# Nanobody design against 10634_t:CDS:1 from Paraglomus

Target sequence: MSVQKTTPLLRSERDLCYNFRDLYFSCLEKAGIEDPTKVEEDKVLRKKAETFGCLKKNDQYKRACPSSWVKYFNKKVILEKQRQAILDQINAEKQAT

Starting nanobody (numbered sequentially, as is the target): QVQLVESGGGLVQAGGSLRLSCAASGRTSSIFATAWFRQAPGKEREFVAAVVSGGPTFYADSVKGRFTISRDNAKNTVFLQMNSLKPEDTAVYYCAASETSLGRANPSGYSYWGQGTQVTVSS

Modelled complex:
Amino acid sequence: MSVQKTTPLLRSERDLCYNFRDLYFSCLEKAGIEDPTKVEEDKVLRKKAETFGCLKKNDQYKRACPSSWVKYFNKKVILEKQRQAILDQINAEKQAT
Amino acid sequence: QVQLVESGGGLVQAGGSLRLSCAASGRTSSIFATAWFRQAPGKEREFVAAVVSGGPTFYADSVKGRFTISRDNAKNTVFLQMNSLKPEDTAVYYCAASETSLGRANPSGYSYWGQGTQVTVSS
């Protein structure tokens, strides 16, 4: 079985990627933007992100992380929020009985 | 396009100091990481130091504590201050720039290269 020739990220590269990712996601949360995948598609959300200074943080994040990781992390944010919302609804219904 | 021009190389005695400059021009806003590499005759090009936008710096183990990389944002210039120079530091020093911080220690991670400046450290 052949091993992919690309070099894995060094620990310092991963740490830098994670740091810029977290700064970007924290910025989006302060701006009230729940879904990072929509910032690229929605002009209203993009303008809101710009107003809060999140677009510069997004640029840094995209330049510090592999593009496949950026896609994965952005999607994971909204999937985790949706999963948690479902769990919260289930727990609230159990408590109401 | 980005152009990089190195300067400041020369002949220095062991224990001495030298400061290299890397001036960037063109679409300099595309640069996210700038690095120095060096190549001695008959050897592969090796990583020396890098600086990433926002300020983080990284060094090869062989130069830690002796070399300092820095950036003058106003002039789009990156410097390599080399102290306590040794004959084994003798090489052509190349400035390189990348639009990302990935593959930072690998020459293939850099899209833009200068022509190099010779540093010679005599005993």
């Amino acid at each position: 079985m052949s091993v992919q020739k690309t070099t894995p990220l060094l620990r310092s590269e991963r740490d830098l990627c994670y740091n810029f990712r977290d700064l970007y996601f924290s910025c989006l949360e302060k701006a009230g933007i729940e879904d990072p995948t929509k910032v690229e598609e929605d002009k209203v959300l993009r303008k809101k992100a710009e107003t809060f200074g999140c677009l510069k943080k997004n640029d840094q994040y995209k330049r510090a992380c592999p593009s496949s990781w950026v896609k994965y992390f952005n999607k994971k944010v909204i999937l985790e929020k949706q999963r948690q919302a479902i769990l919260d609804q289930i727990n609230a219904e159990k408590q109401a009985t | 396009q980005v152009q990089l021009v190195e300067s400041g190389g020369g002949l220095v005695q062991a224990g001495g100091s030298l400061r290299l400059s890397c001036a960037a021009s063109g679409r300099t806003s595309s640069i996210f990481a700038t690095a120095w590499f060096r190549q001695a005759p008959g050897k592969e090009r090796e990583f020396v130091a890098a600086v990433v936008s926002g300020g983080p710096t990284f060094y090869a183990d062989s130069v830690k504590g002796r070399f300092t990389i820095s950036r003058d944002n106003a002039k789009n210039t990156v410097f390599l201050q080399m102290n306590s120079l040794k004959p084994e530091d003798t090489a052509v020093y190349y400035c390189a720039a990348s639009e990302t911080s990935l593959g930072r220690a690998n020459p293939s991670g850099y899209s833009y290269w200068g022509q190099g400046t010779q540093v010679t450290v005599s005993s």

All structures and binding effects described here were predicted by computation, and none was measured experimentally.

## Candidate 1

With S53→D in CDR2 and L102→S and R104→F in CDR3, the nanobody ranked lower than the starting design, which remained the reference. Binder S53 had only grazed the target, but L102 had rested against target L9 and P66, and R104 had hydrogen-bonded to target S12 and, through the backbone, to E13. The candidate could not be placed reliably, and no single change could be blamed.

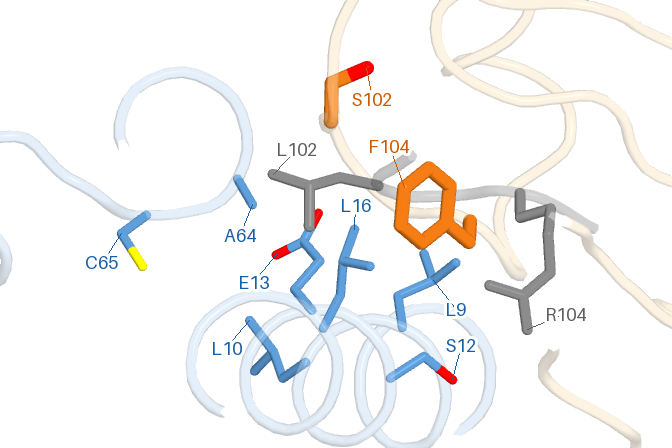
R104→F and L102→S near target L9, S12 and E13, with old side chains in gray, new ones in orange and target residues in blue. Each close-up shows one of several predicted models, with close polar atoms joined by dashes; the discussion ignores those that don't recur across predictions.

## Candidate 2

S30→A in CDR1, S53→V in CDR2 and L102→I in CDR3 together ranked higher and became the reference. Binder A30 kept the backbone hydrogen bond to target R63, and V53 still only brushed target F20 and Q60. I102 retained leucine's contacts with target L9 and P66 and also reached A64 and C65. Its branching may have suited this largely nonpolar patch, although its contribution was not isolated.

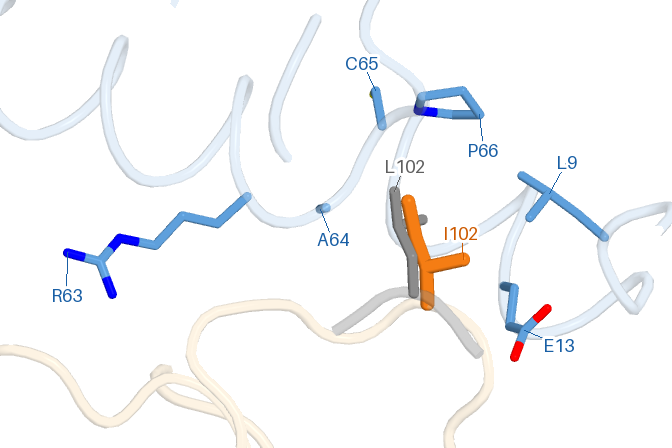
L102→I beside target L9, A64, C65 and P66.

## Candidate 3

The single CDR3 change G103→K ranked far lower. The glycine had formed a backbone hydrogen bond to target E13, whereas the lysine variant had no dependable binding geometry. A positive charge near a glutamate might look attractive, but the loop probably needed glycine's small size or backbone freedom here.

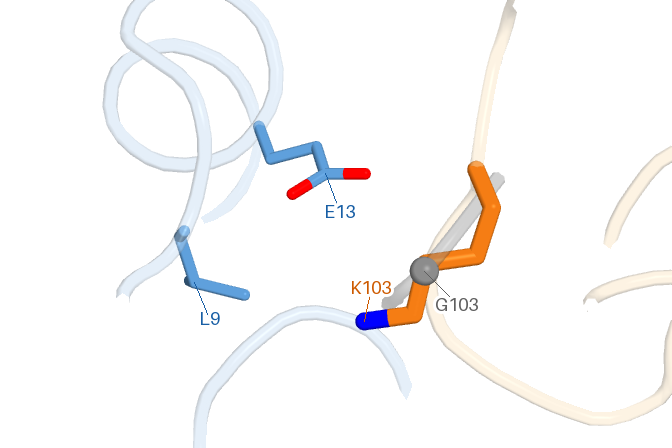
G103→K with target L9 and E13.

## Candidate 4

Introducing F58→R into CDR2 produced a lower-ranking candidate. The phenylalanine had lain against target S12, and with arginine the position of the nanobody became uncertain. A flexible, charged side chain was presumably a poor substitute for the flat, nonpolar ring.

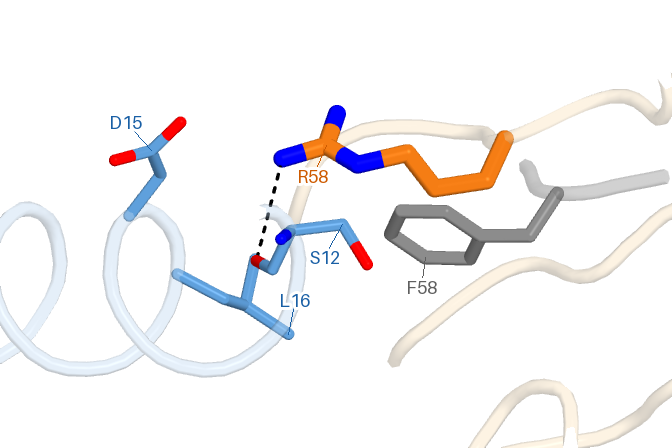
F58→R near target S12, D15 and L16.

## Candidate 5

The combination of F32→L in CDR1 with V53→I and F58→S in CDR2 ranked far below the reference. Binder F32 had nestled among target F20, Q60, R63 and A64, F58 had met S12, and V53 had been marginal. No reliable complex emerged. Removing both aromatic rings was a plausible cause, though the changes were not separated.

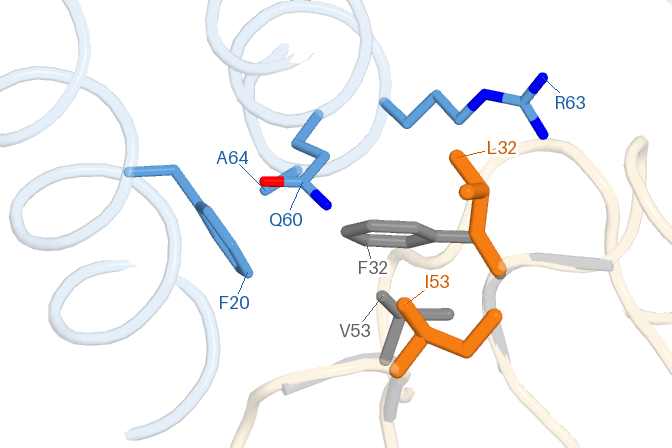
F32→L and V53→I, superimposed on the reference pose, with target F20, Q60, R63 and A64.

## Candidate 6

R104→L in CDR3 ranked higher and was carried forward. The leucine gave up arginine's hydrogen bond to target S12, kept the backbone bond to E13 and added side-chain packing against E13. Binder F58 also gained contact with target L16. A compact nonpolar group against the glutamate's carbon chain apparently outweighed the lost polar contact. Phenylalanine had appeared here in lower-ranking candidate 1, but alongside other changes.

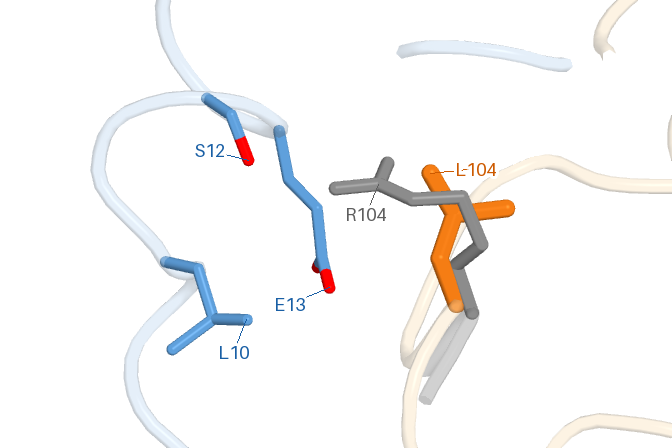
R104→L beside target L10, S12 and E13.

## Candidate 7

A lower ranking followed P56→I in CDR2. Both proline and isoleucine lay against target L16, so the contacts did not explain the difference. Proline's rigid ring may have helped to hold the loop in shape.

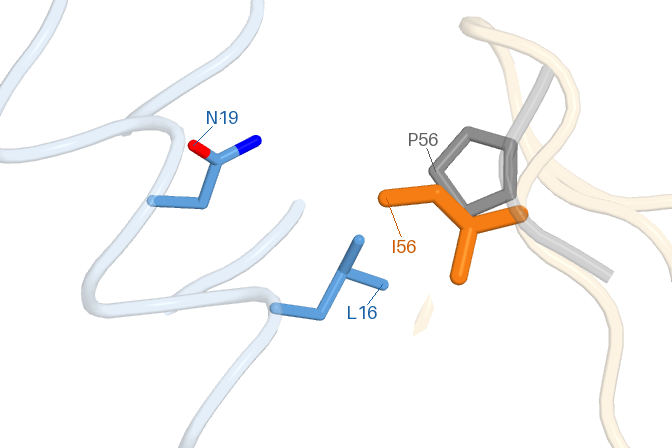
P56→I with target L16 and N19.

## Candidate 8

The candidate carrying A105→F in CDR3 ranked higher and replaced the reference. Alanine had scarcely reached target L10 and E13, whereas phenylalanine settled against L10 and S12. Binder V52 also picked up target F20. The larger ring probably buried surface that the methyl group had left exposed.

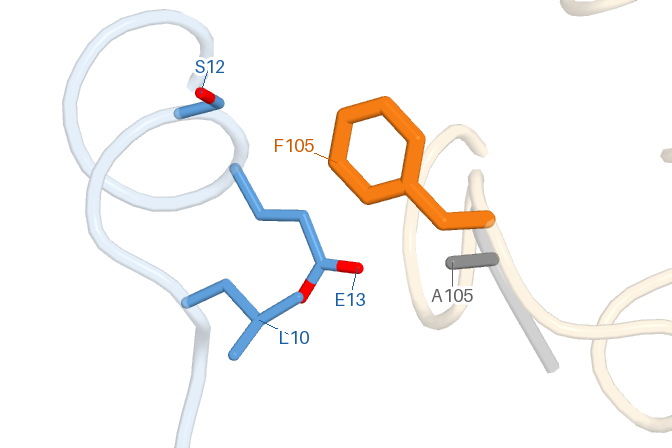
A105→F near target L10, S12 and E13.

## Candidate 9

Pairing S101→N with I102→L in CDR3 ranked far lower. Binder N101 kept serine's backbone-to-backbone hydrogen bond with target R63, added bonds to the backbones of E13 and A64, and pressed against E13, L16 and A64. Binder V53 gained a backbone bond to target Q60.

However, residue 102 left target L9 and P66 for V3 and T7, binder F32 lost target Q60, and binder E99 lost its backbone bond to R63. Leucine had reached L9 and P66 in the starting design, so the larger asparagine may have displaced the loop. The new contacts evidently did not compensate.

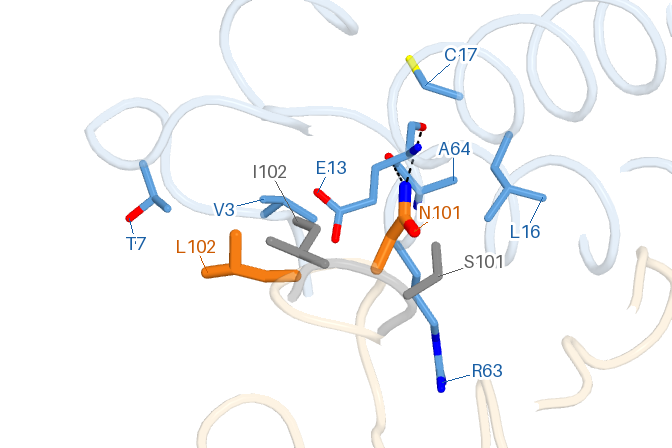
S101→N and I102→L with target V3, T7, E13, L16, R63 and A64.

## Candidate 10

On its own, F58→L in CDR2 ranked far lower. Phenylalanine had contacted target S12, and the leucine variant could not be positioned with confidence. Together with the arginine and serine variants, this suggested that the site needed the ring's breadth and shape, beyond hydrophobicity alone.

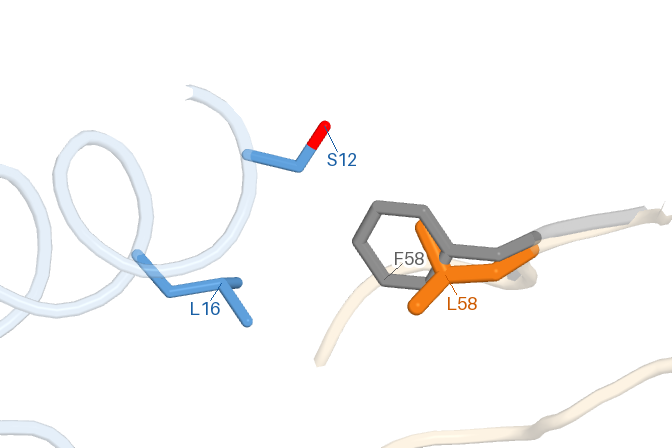
F58→L, overlaid on the reference pose, with target S12 and L16.

## Candidate 11

I31→L in CDR1, V52→L in CDR2 and T100→D in CDR3 gave a candidate that ranked far lower. Binder I31 and T100 had only skimmed target R63, while V52 had sat against L16 and F20. The new binding arrangement was unresolved. Leucine may have crowded the valine site, and placing an aspartate near R63 did not rescue the combination.

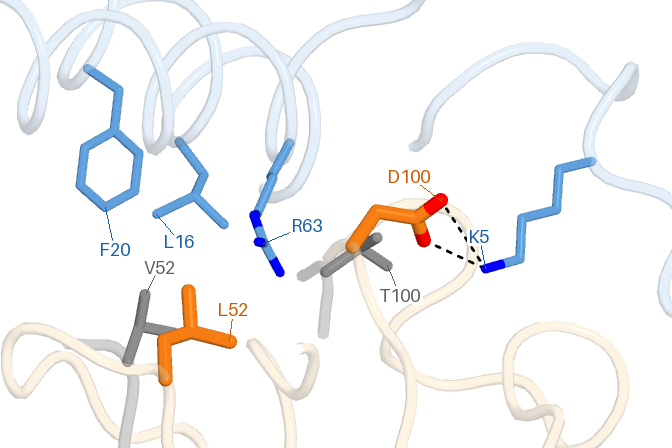
V52→L and T100→D near target K5, L16, F20 and R63.

## Candidate 12

Although it added only a hydroxyl group, F32→Y in CDR1 ranked far lower. Phenylalanine had fitted among target F20, Q60, R63 and A64, but tyrosine yielded no trustworthy placement. The site probably lacked room or a hydrogen-bonding partner for the hydroxyl. With the leucine in candidate 5, this pointed to a close fit around phenylalanine.

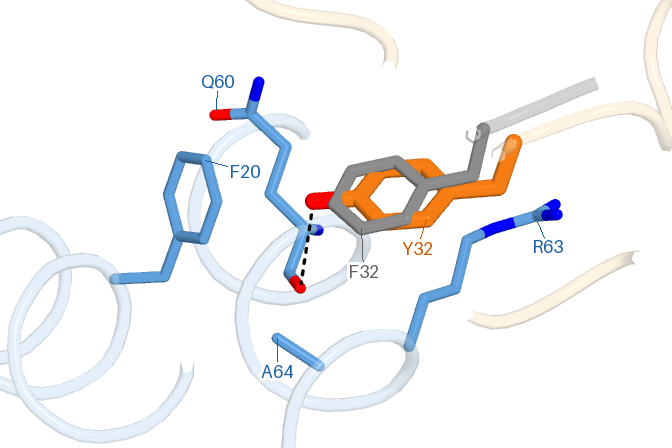
F32→Y among target F20, Q60, R63 and A64.

## Candidate 13

S101→I and I102→S, which swapped neighboring CDR3 residues, ranked far below the reference. Binder S101 had bonded to the backbone of target R63, and I102 had covered L9 and P66. The complex was no longer well defined. Added bulk at 101, lost nonpolar surface at 102, or both could have been responsible.

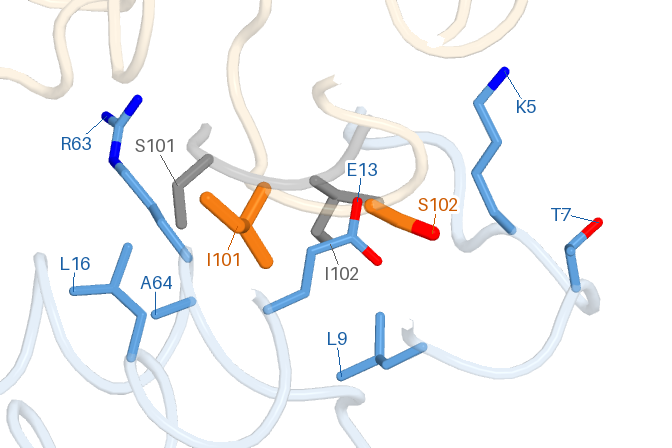
S101→I and I102→S with target L9, E13, L16, R63 and A64.

## Candidate 14

With I102→P in CDR3, the design ranked lower. Proline kept isoleucine's contact with target L9 but lost P66. Elsewhere, binder F32 exchanged target Q60 for L16, V53 gained a backbone bond to Q60, and S101 met target A64. The short, constrained ring seemed unable to span the patch as isoleucine had.

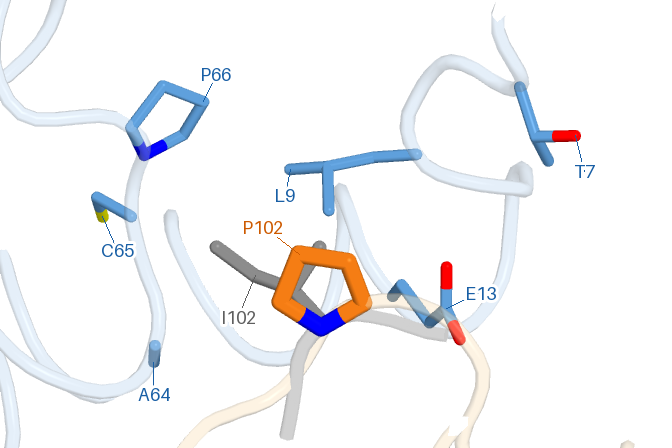
I102→P beside target L9, A64, C65 and P66.

## Candidate 15

A far lower ranking resulted from S29→T and F32→Y in CDR1 combined with S101→G in CDR3. Binder S29 had been at the fringe of target R63, F32 had occupied the site beside target F20, and S101 had bonded to the R63 backbone. No convincing binding mode was found. Tyrosine had caused a large drop by itself, so little could be inferred about the other changes.

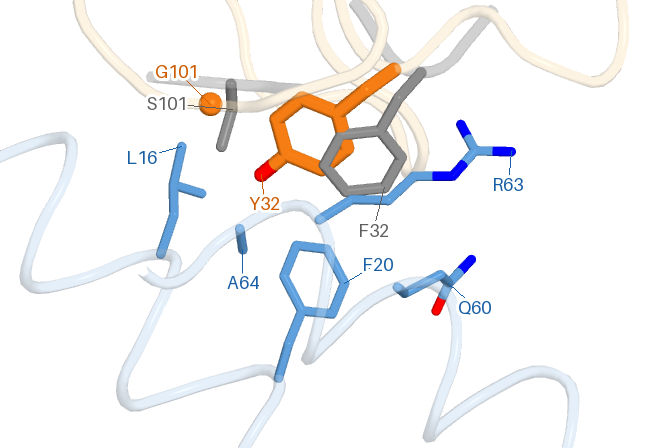
F32→Y and S101→G with target L16, F20, Q60, R63 and A64.

## Candidate 16

G55→E in CDR2, together with S101→A and F105→L in CDR3, ranked lower. Binder G55 had lightly touched target F20, and the glutamate found no stable partner. A101 preserved the backbone bond with target R63. L105 contacted target L9 instead of L10 and S12, while binder I102 lost L9. This rearrangement may have been costly, but the changes were not tested individually.

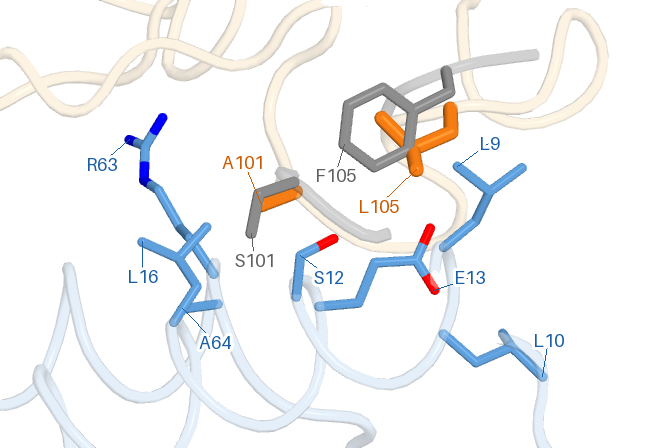
S101→A and F105→L near target L9, L10, S12 and R63.

## Candidate 17

G54→E in CDR2 and E99→G in CDR3 ranked higher and became the reference. Binder G54 had made only glancing contact with target F20, whereas E54 formed a salt bridge with target K56. G99 retained the backbone bond to target R63. Binder S29 gained a backbone bond to that arginine, and T100 bonded to its main chain. Charge pairing, a more adaptable CDR3, or both may have helped.

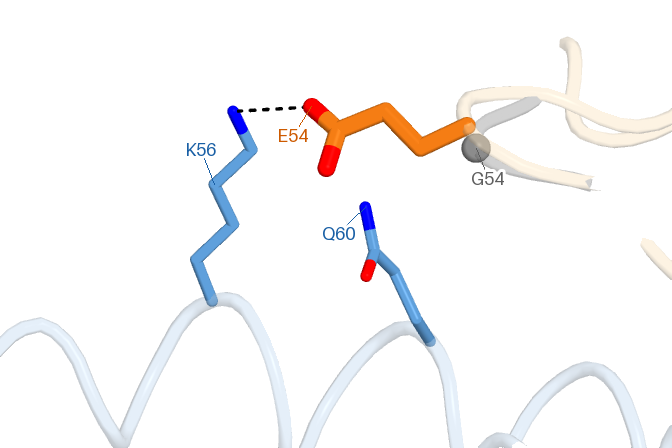
G54→E with target K56 and Q60.

## Final design and the target's preferences

Candidate 17 was the best design overall and ranked far higher than the start, with a confidently predicted interface. It carried S30→A, S53→V, G54→E, E99→G, L102→I, R104→L and A105→F.

Final sequence: QVQLVESGGGLVQAGGSLRLSCAASGRTSAIFATAWFRQAPGKEREFVAAVVVEGPTFYADSVKGRFTISRDNAKNTVFLQMNSLKPEDTAVYYCAASGTSIGLFNPSGYSYWGQGTQVTVSS

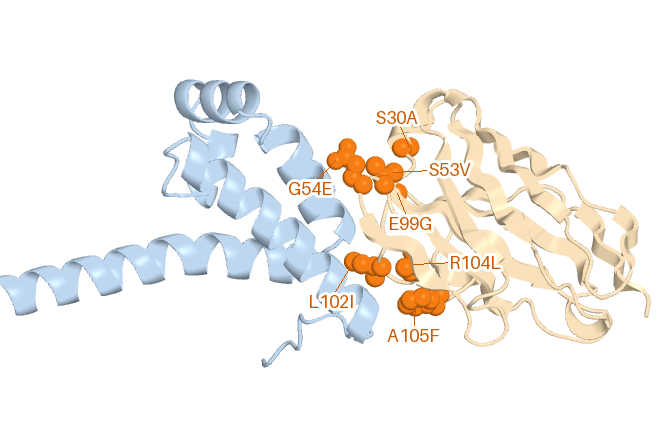
The final complex, with the target in pale blue, the nanobody in pale orange and side chains that differ from the start as orange spheres.

The predictions favored closely fitted nonpolar side chains across the target's helices. Binder F32 occupied the site formed by target F20, Q60, R63 and A64, while V52 met F20, and P56 and F58 met L16. Phenylalanine was preferred at 32 and 58, and proline at 56. In CDR3, the favored residues were isoleucine at 102 against target L9 and P66, leucine at 104 beside E13, and phenylalanine at 105 against L10 and S12.

The modelled polar contacts relied largely on backbone atoms. Target R63 was hydrogen-bonded to binder residues 29, 30 and 99 to 101, and target E13 to residues 103 and 104. This arrangement appeared to suit small residues, particularly serine at 101 and glycine at 103. Glutamate at 54 complemented target K56, although its benefit was not separated from that of glycine at 99.

The predictions argued against tyrosine at 32, loss of the ring at 58, isoleucine at 56, proline at 102 and lysine at 103. On evidence from combined changes only, they also disfavored larger residues at 101 and serine at 102. Additional contacts were not favored when they came at the expense of the established fit.